The target is an Hpt domain-containing protein from Aliikangiella.

Target sequence: MSELLDEQVVNELKDIMGDDLGVLMETFITDSHDKINELESIIYGADNDAIRRLAHSLKGSSKNIGANQLADKCERLEHDARNEKLGDRQAYFDAICESFDLTKTGIEGLLQS

Starting minibinder sequence: MRLYAYIKIEREDEDYETLYFELLDENGKILYRVFIDKEPSEFQKLLAEKFIEKAIEIIEENQ

A model of the two together, with the target as the first chain:
Amino acid sequence: MSELLDEQVVNELKDIMGDDLGVLMETFITDSHDKINELESIIYGADNDAIRRLAHSLKGSSKNIGANQLADKCERLEHDARNEKLGDRQAYFDAICESFDLTKTGIEGLLQS
Amino acid sequence: MRLYAYIKIEREDEDYETLYFELLDENGKILYRVFIDKEPSEFQKLLAEKFIEKAIEIIEENQ
């Protein structure tokens, strides 16, 4: 459970958000789902800068909620896109989707407690 | 306690910048840090708004 979301970050968010933590986490899920859908549409294309910008944005939002696995997958994509060294496009996308699913599980557990 | 609020621009490459908000105590310890894109998502807008509200609340409590 704590491996899915960083406990220190989550505790800081509870201090910032108070009763609005659930709304924040649902908004994260919606926004991140939209970004992942956009990533699916561009990940096989030639615009590495668009891929980089999208990965960077998802990385930042993931860090804000302590989703360190998802942030790490986004960082790998961001760096390889920036350096024009994208390898297996499907592997990047699958890793991000898998980490996002784990992050959603962590959020569900957090909000049920 | 004296608090410091900063907006920092972090350039990770020549064409990309990350904004973040930090709230620090008088010893320079970061109490809160949030990352905000230049074109923020609805998630980031909500988080930034609540960050500012929390910072104001803490400042008022320390008067």
């Amino acid at each position: 459970m704590s491996e899915l979301l960083d406990e220190q970050v989550v505790n800081e968010l509870k201090d910032i958000m108070g009763d609005d933590l659930g709304v924040l986490m649902e908004t994260f899920i919606t926004d991140s789902h939209d970004k992942i859908n956009e990533l699916e549409s561009i990940i096989y294309g030639a615009d590495n800068d668009a891929i980089r910008r999208l990965a960077h944005s998802l990385k930042g939002s993931s860090k804000n909620i302590g989703a360190n696995q998802l942030a790490d997958k986004c960082e790998r994509l961001e760096h390889d896109a920036r350096n024009e060294k994208l390898g297996d496009r499907q592997a990047y996308f699958d890793a991000i989707c898998e980490s996002f699913d784990l992050t959603k599980t962590g959020i569900e557990g957090l909000l049920q407690s | 306690m004296r608090l410091y609020a900063y907006i920092k621009i972090e350039r990770e490459d020549e064409d990309y910048e990350t904004l973040y908000f930090e709230l620090l105590d008088e010893n320079g310890k970061i109490l809160y840090r949030v990352f905000i894109d230049k074109e923020p998502s609805e998630f980031q807008k909500l988080l930034a708004e609540k960050f500012i509200e929390k910072a104001i609340e803490i400042i008022e409590e320390n008067q």

Every structure and binding outcome described here was predicted by computation, and none was measured.

The first variant made three replacements in the binder: p.Phe35Met, p.Leu46Lys and p.Lys50Arg. Phe35, on the third strand, lay against target Lys63 and Asn64. On the helix, Leu46 touched target Met17, Val23 and Leu24, while Lys50 touched target Met17 and paired with Asp20. The set was predicted to destabilize the complex, so the starting design remained the parent sequence. Met35 shifted toward target His56 and Gly60, Lys46 lost Met17, and Arg50 traded the salt bridge for a hydrogen bond to the target's Ile16 backbone. A charge on a greasy patch may have been costly, though no replacement was isolated.

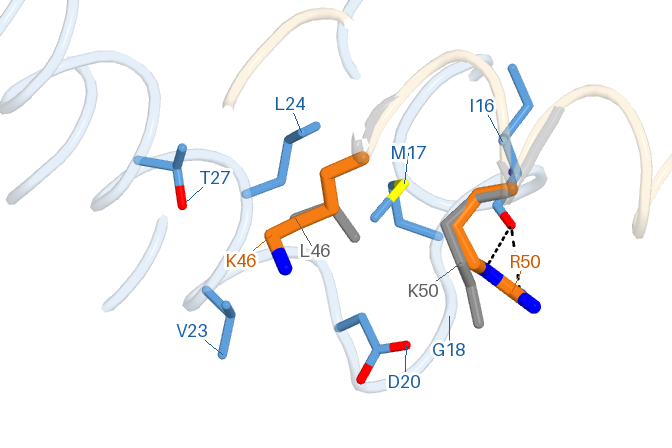
Replacements p.Leu46Lys and p.Lys50Arg near target Ile16, Met17, Asp20, Val23 and Leu24, with old side chains gray, new ones orange and target residues blue. Dashes in these pictures mark polar contacts in a single prediction; some don't hold up in repeat predictions, and the text doesn't count them.

Next, p.Phe35Tyr added a hydroxyl to the ring beside target Lys63 and Asn64. This was predicted to be harmless, and the parent sequence stood. Tyr35 kept that packing and its backbone hydrogen bond to Asn64, and also reached target Gly60. The shared ring probably did most of the work.

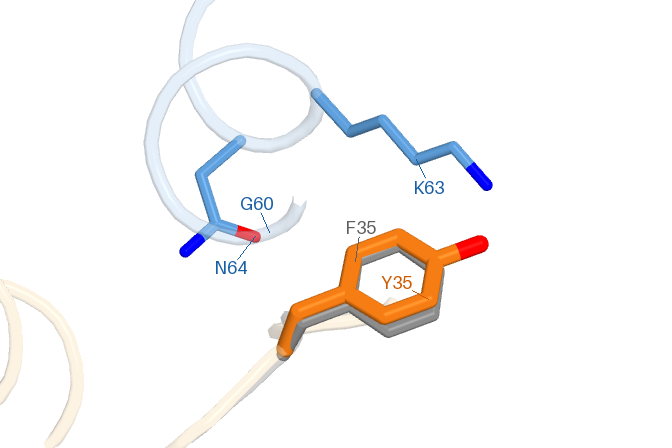
Replacement p.Phe35Tyr with target Gly60, Lys63 and Asn64.

The third variant combined p.Phe35Trp, p.Glu42Leu and p.Lys54Asp. Besides Phe35, this altered two helix residues: Glu42, whose backbone bonded to target Asp31, and Lys54, which rested on target Asp15 and Ile16. The prediction was severely damaging, and the variant was dropped. No reliable binding arrangement emerged, leaving no contacts to interpret. An oversized ring, or a new acid beside target Asp15, could have been responsible.

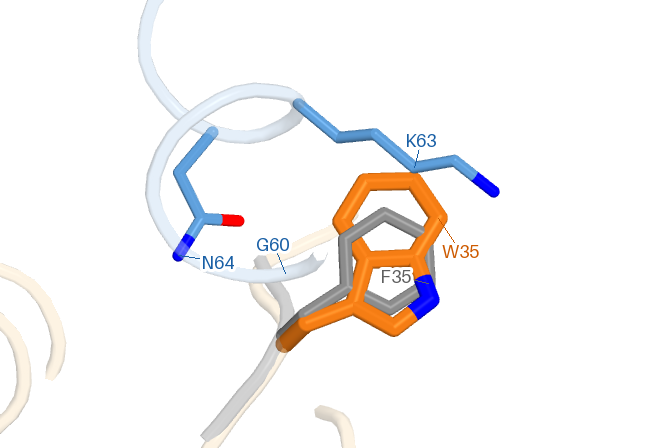
Replacement p.Phe35Trp with target Gly60, Lys63 and Asn64.

Then p.Phe35Tyr returned alongside p.Gln44Ala, which removed a helix side chain hydrogen-bonded to target Ser61. The pair was predicted to be harmful and was not kept. Tyr35 still held target Lys63 and Asn64, but Ala44 made no lasting contact. Since the tyrosine alone had been neutral, losing the bond to Ser61 was the likely cause.

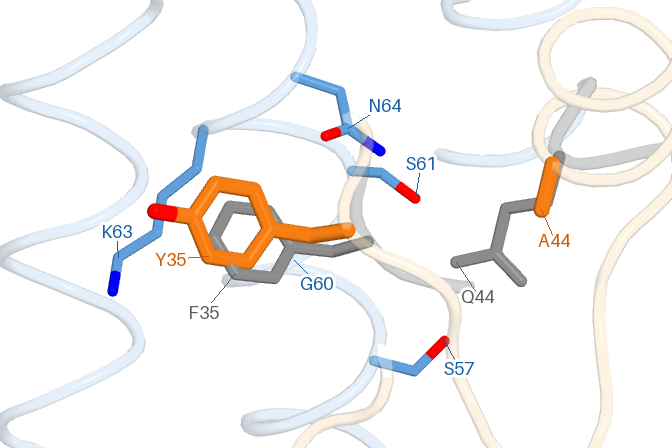
Replacements p.Phe35Tyr and p.Gln44Ala with target Ser57, Ser61, Lys63 and Asn64.

Another variant carried p.Asp15Trp, p.Asp37Gln and p.Phe43Trp. Binder Asp15, on the second strand, had no stable partner, and the loop residue Asp37 hydrogen-bonded to target Ser57. Phe43, on the helix, sat among target Leu24, Thr27, Phe28, Asp31, Ser61, Asn64 and Ile65. This combination was predicted to destabilize the complex greatly and was discarded. The binder could not be placed with confidence. Crowding the Phe43 pocket while disturbing the nearby Ser57 bond was one possible explanation.

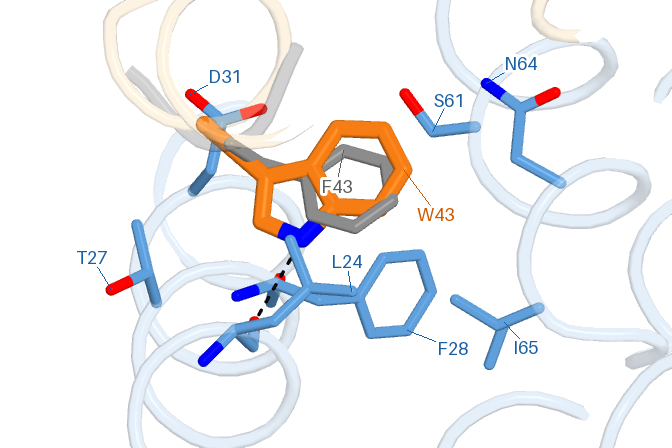
Replacement p.Phe43Trp among target Leu24, Thr27, Phe28, Asp31, Ser61, Asn64 and Ile65.

The same p.Phe43Trp was then joined by p.Tyr16Thr and p.Ser41Asn. Tyr16, on the second strand, covered target Arg52, Arg53 and His56, and Ser41, just before the helix, bonded to target Asp31. The result was predicted to be damaging, leaving the parent sequence in place. Thr16 bonded to Arg52 but covered less surface, and Asn41 kept the Asp31 bond. Trp43 lost target Asp31 and Ile65, while binder Glu42 and Gln44 lost their hydrogen bonds. The larger ring may have unseated the start of the helix.

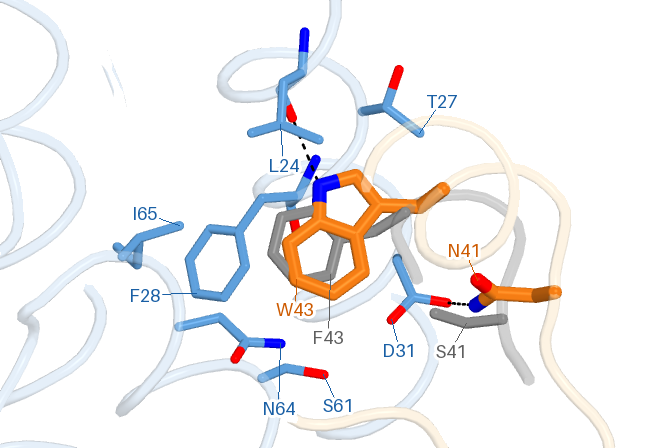
Replacements p.Phe43Trp and p.Ser41Asn with target Leu24, Phe28, Asp31, Ser61 and Ile65.

The single replacement p.Glu12Leu altered a first-strand residue that bonded to target His56 and Arg82 and formed a salt bridge with Lys59, although it also lay near the target's acidic Glu78. Leucine was predicted to be harmful and was rejected. It found no regular partner, and binder Tyr16 lost target Arg52. This largely basic patch apparently suited a carboxylate better than a hydrocarbon.

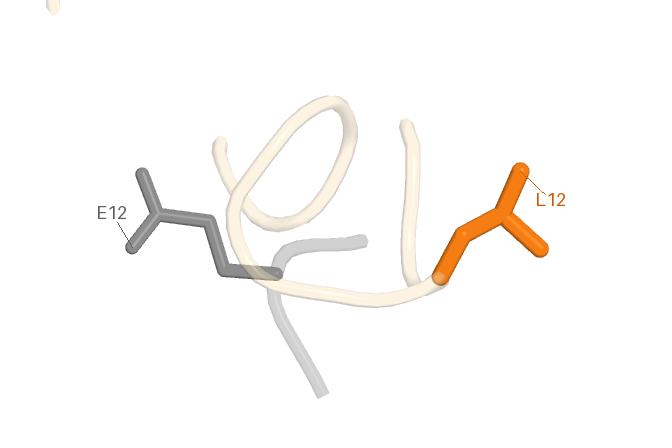
Replacement p.Glu12Leu, with the old binder laid onto the new pose and no target residue near enough to draw.

The following variant paired p.Phe35Trp with p.Lys54Asp, changing the ring by target Lys63 and the lysine by target Asp15. These were predicted to be very harmful and were set aside. Again the binder had no dependable placement. The earlier p.Glu42Leu was therefore unnecessary for such a loss, but bulk at position 35 and charge reversal at 54 could not be separated.

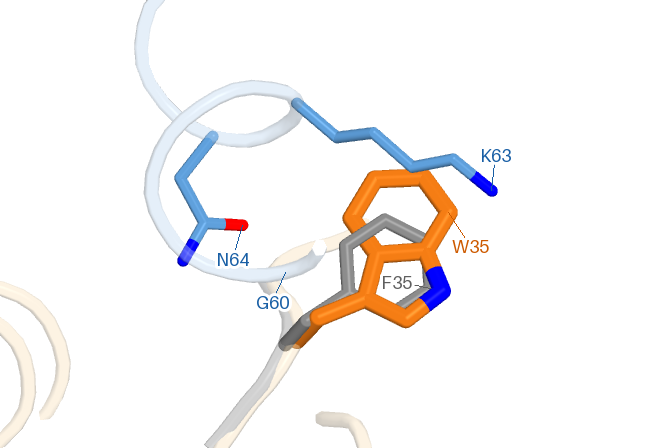
Replacement p.Phe35Trp beside target Gly60, Lys63 and Asn64.

Next came p.Asp15Glu, p.Leu31Lys and p.Ser41Ala. Binder Asp15 was unengaged, Leu31 on the third strand grazed target Glu12, and Ser41 bonded to target Asp31. The trio was predicted to be tolerated, without displacing the parent sequence. Glu15 paired with target Arg52 but approached the like-charged Asp49, Lys31 stayed marginal, and Ala41 gave up the hydrogen bond. Either that bond was dispensable, or gains and losses cancelled.

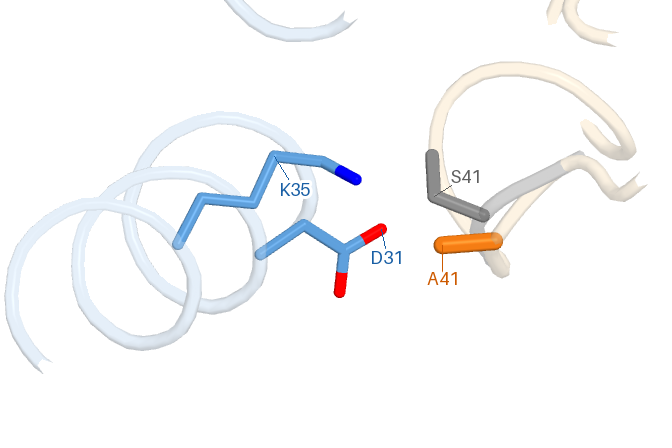
Replacement p.Ser41Ala with target Asp31 and Lys35.

With p.Lys50His, a ring replaced the lysine that touched target Met17 and paired with Asp20. Predicted stability was essentially unchanged, so lysine stayed. His50 touched both residues and hydrogen-bonded to Asp20, suggesting that a polar contact could stand in for the salt bridge.

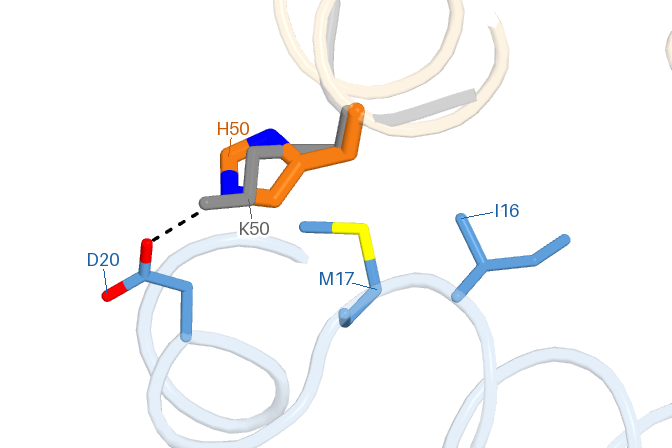
Replacement p.Lys50His with target Ile16, Met17 and Asp20.

A further variant brought together p.Glu12Thr, p.Phe35Gln and p.Leu47His. It changed the acid near target Lys59, the ring on target Lys63 and Asn64, and a helix leucine that met target Leu24 and Asn64. Together they were predicted to destabilize the complex, and none was retained. Thr12 disengaged, Gln35 touched only target Gly60, and His47 exchanged Leu24 for target Leu13. The bond from binder Gln44 to target Ser61 also vanished. Any of these losses could have contributed.

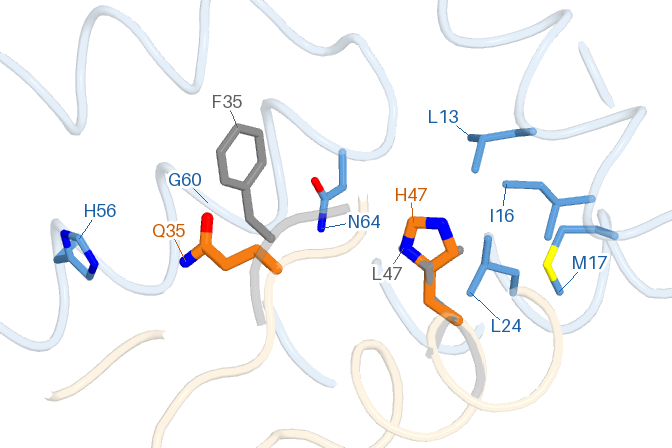
Replacements p.Leu47His and p.Phe35Gln with target Leu13, Leu24, Gly60 and Asn64.

The replacements p.Phe35Met, p.Glu42Val and p.Leu47Ser then altered both of those Asn64 neighbors, plus the residue whose backbone bonded to target Asp31. This variant was predicted to be damaging and was not carried forward. Val42 kept its backbone bond and added target Thr27. However, Met35 slid to target His56, Ser57 and Gly60, Ser47 scarcely reached target Leu24, and binder Gln44 lost target Ser61. New salt bridges elsewhere apparently did not make up for the thinner packing.

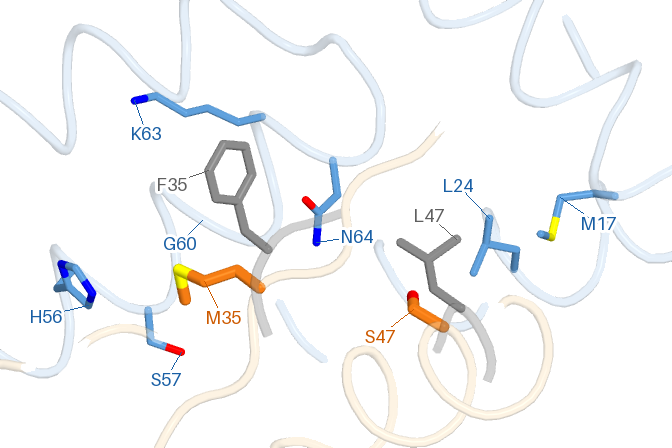
Replacements p.Phe35Met and p.Leu47Ser with target Leu24, His56, Ser57, Gly60 and Asn64.

Three strand replacements followed: p.Leu23Met, p.Val34Ile and p.Phe35Tyr. Leu23 had no consistent target contact, Val34 brushed target Asn64, and Phe35 lay on target Lys63 and Asn64. The combination was predicted to be advantageous and became the parent sequence. Tyr35 added target Gly60, as it had when neutral on its own, while Met23 and Ile34 gained no partners. The contacts did not explain the improvement, which might have come from packing within the binder.

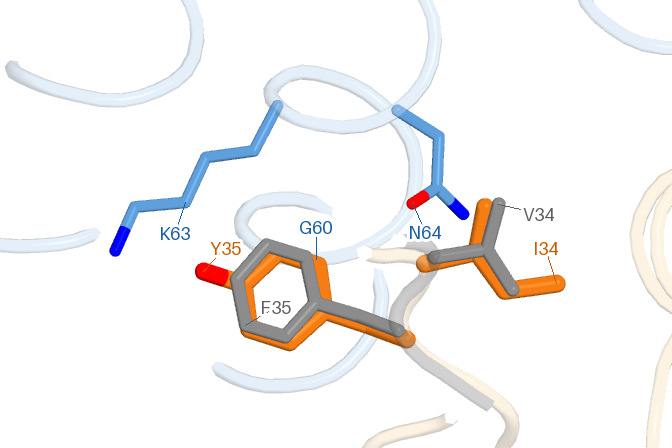
Replacements p.Phe35Tyr and p.Val34Ile with target Gly60, Lys63 and Asn64.

On that background, p.Phe51Val shortened a helix residue that only skimmed target Ile16. Valine was predicted to stabilize the complex and joined the parent sequence. It packed against Ile16, and binder Glu17 gained a backbone bond to target His56, although binder Tyr32 lost target Glu12 and Asp15. The compact, branched side chain probably let the surfaces settle together better.

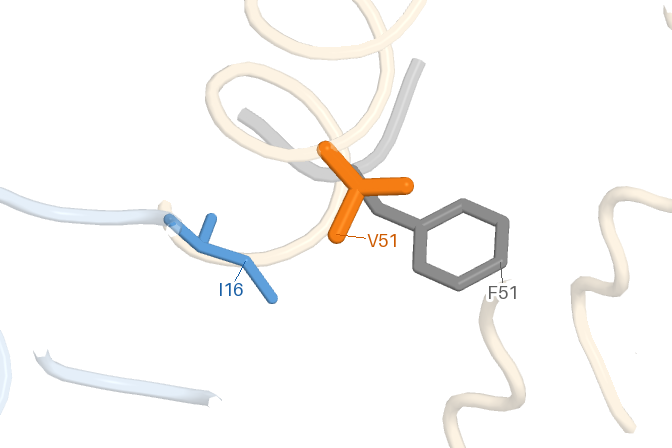
Replacement p.Phe51Val with target Ile16.

Then p.Asp15Glu was tried alone, lengthening a binder residue that now lay at the fringe of target Arg52. It was predicted to be harmless, with no gain, and aspartate remained. Glu15 had no persistent contact, and binder Glu17 lost its bond to target His56. Both contacts seemed to matter little.

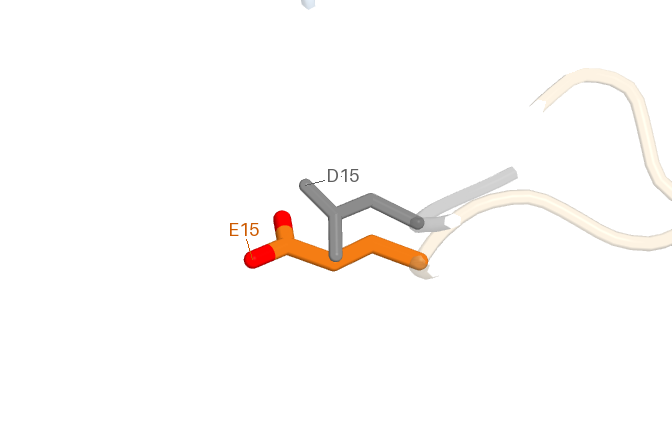
Replacement p.Asp15Glu, with no target residue near enough to draw.

Another pair was p.Tyr32Ala and p.Leu47Val. Tyr32, on the third strand, leaned on target Ile16, and Leu47 spanned target Leu24 and Asn64. Predicted binding suffered heavily, and both were rejected. Ala32 hardly reached Ile16, while Val47 kept Leu24 but lost Asn64. Shrinking both probably left gaps at the interface, though their separate costs were unknown.

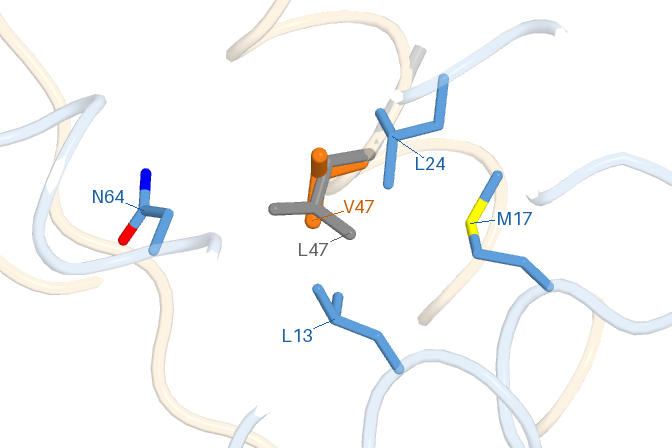
Replacement p.Leu47Val with target Leu13, Met17, Leu24 and Asn64.

The next variant combined p.Glu12Asp and p.Leu46Tyr. In the current parent sequence, Glu12 formed a salt bridge with target Arg82, and Leu46 touched target Val23 and Leu24. The pair was predicted to be helpful and was adopted. Asp12 preserved the salt bridge, binder Glu14 gained one to the same arginine, and Tyr46 extended the packing to target Met17. Better charge pairing and broader hydrophobic cover could each have contributed.

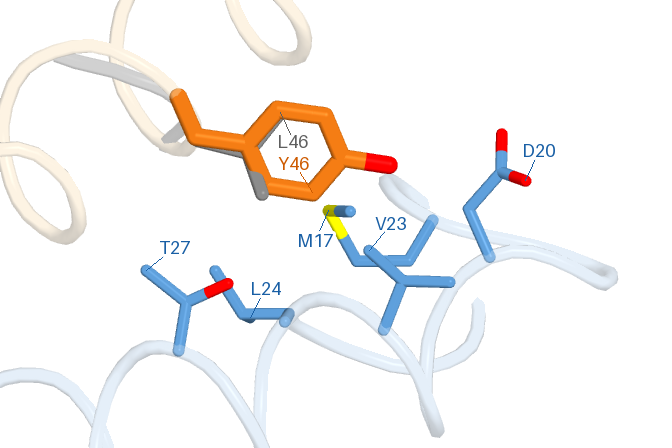
Replacement p.Leu46Tyr with target Met17, Asp20, Val23, Leu24 and Thr27.

That variant was the best overall, carrying p.Glu12Asp, p.Leu23Met, p.Val34Ile, p.Phe35Tyr, p.Leu46Tyr and p.Phe51Val. It was predicted to bind far better than the starting design, with a confidently modelled interface.

Final sequence: MRLYAYIKIERDDEDYETLYFEMLDENGKILYRIYIDKEPSEFQKYLAEKVIEKAIEIIEENQ

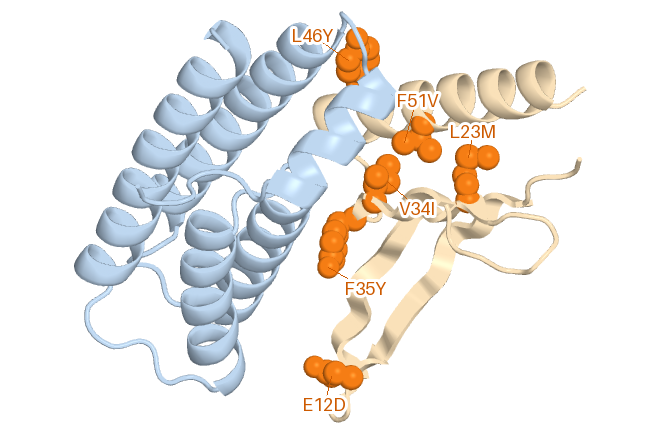
The whole final complex, with the target pale blue, the binder pale orange and side chains that differ from the start as orange spheres.

For this target, the predictions favored a binder helix with a well-fitted hydrophobic face: Phe43 in the pocket around target Phe28 and Ile65, Tyr46 over target Met17, Val23 and Leu24, Leu47 between target Leu24 and Asn64, and a compact Val51 on target Ile16. From the sheet, they favored keeping Tyr32 against Ile16 and either phenylalanine or tyrosine at position 35, beside target Lys63 and Asn64.

Around that core, the favored polar groups were an acid at binder position 12 facing the target's basic patch, Gln44 bonded to target Ser61, lysine or histidine at 50 by target Asp20, and Lys54 by target Asp15. The predictions argued against leucine at 12 and alanine at 44. Less certainly, because these came only in combinations, they disfavored tryptophan at 35 or 43, methionine or glutamine at 35, lysine at 46, an acid at 54, alanine at 32, and smaller or polar residues at 47.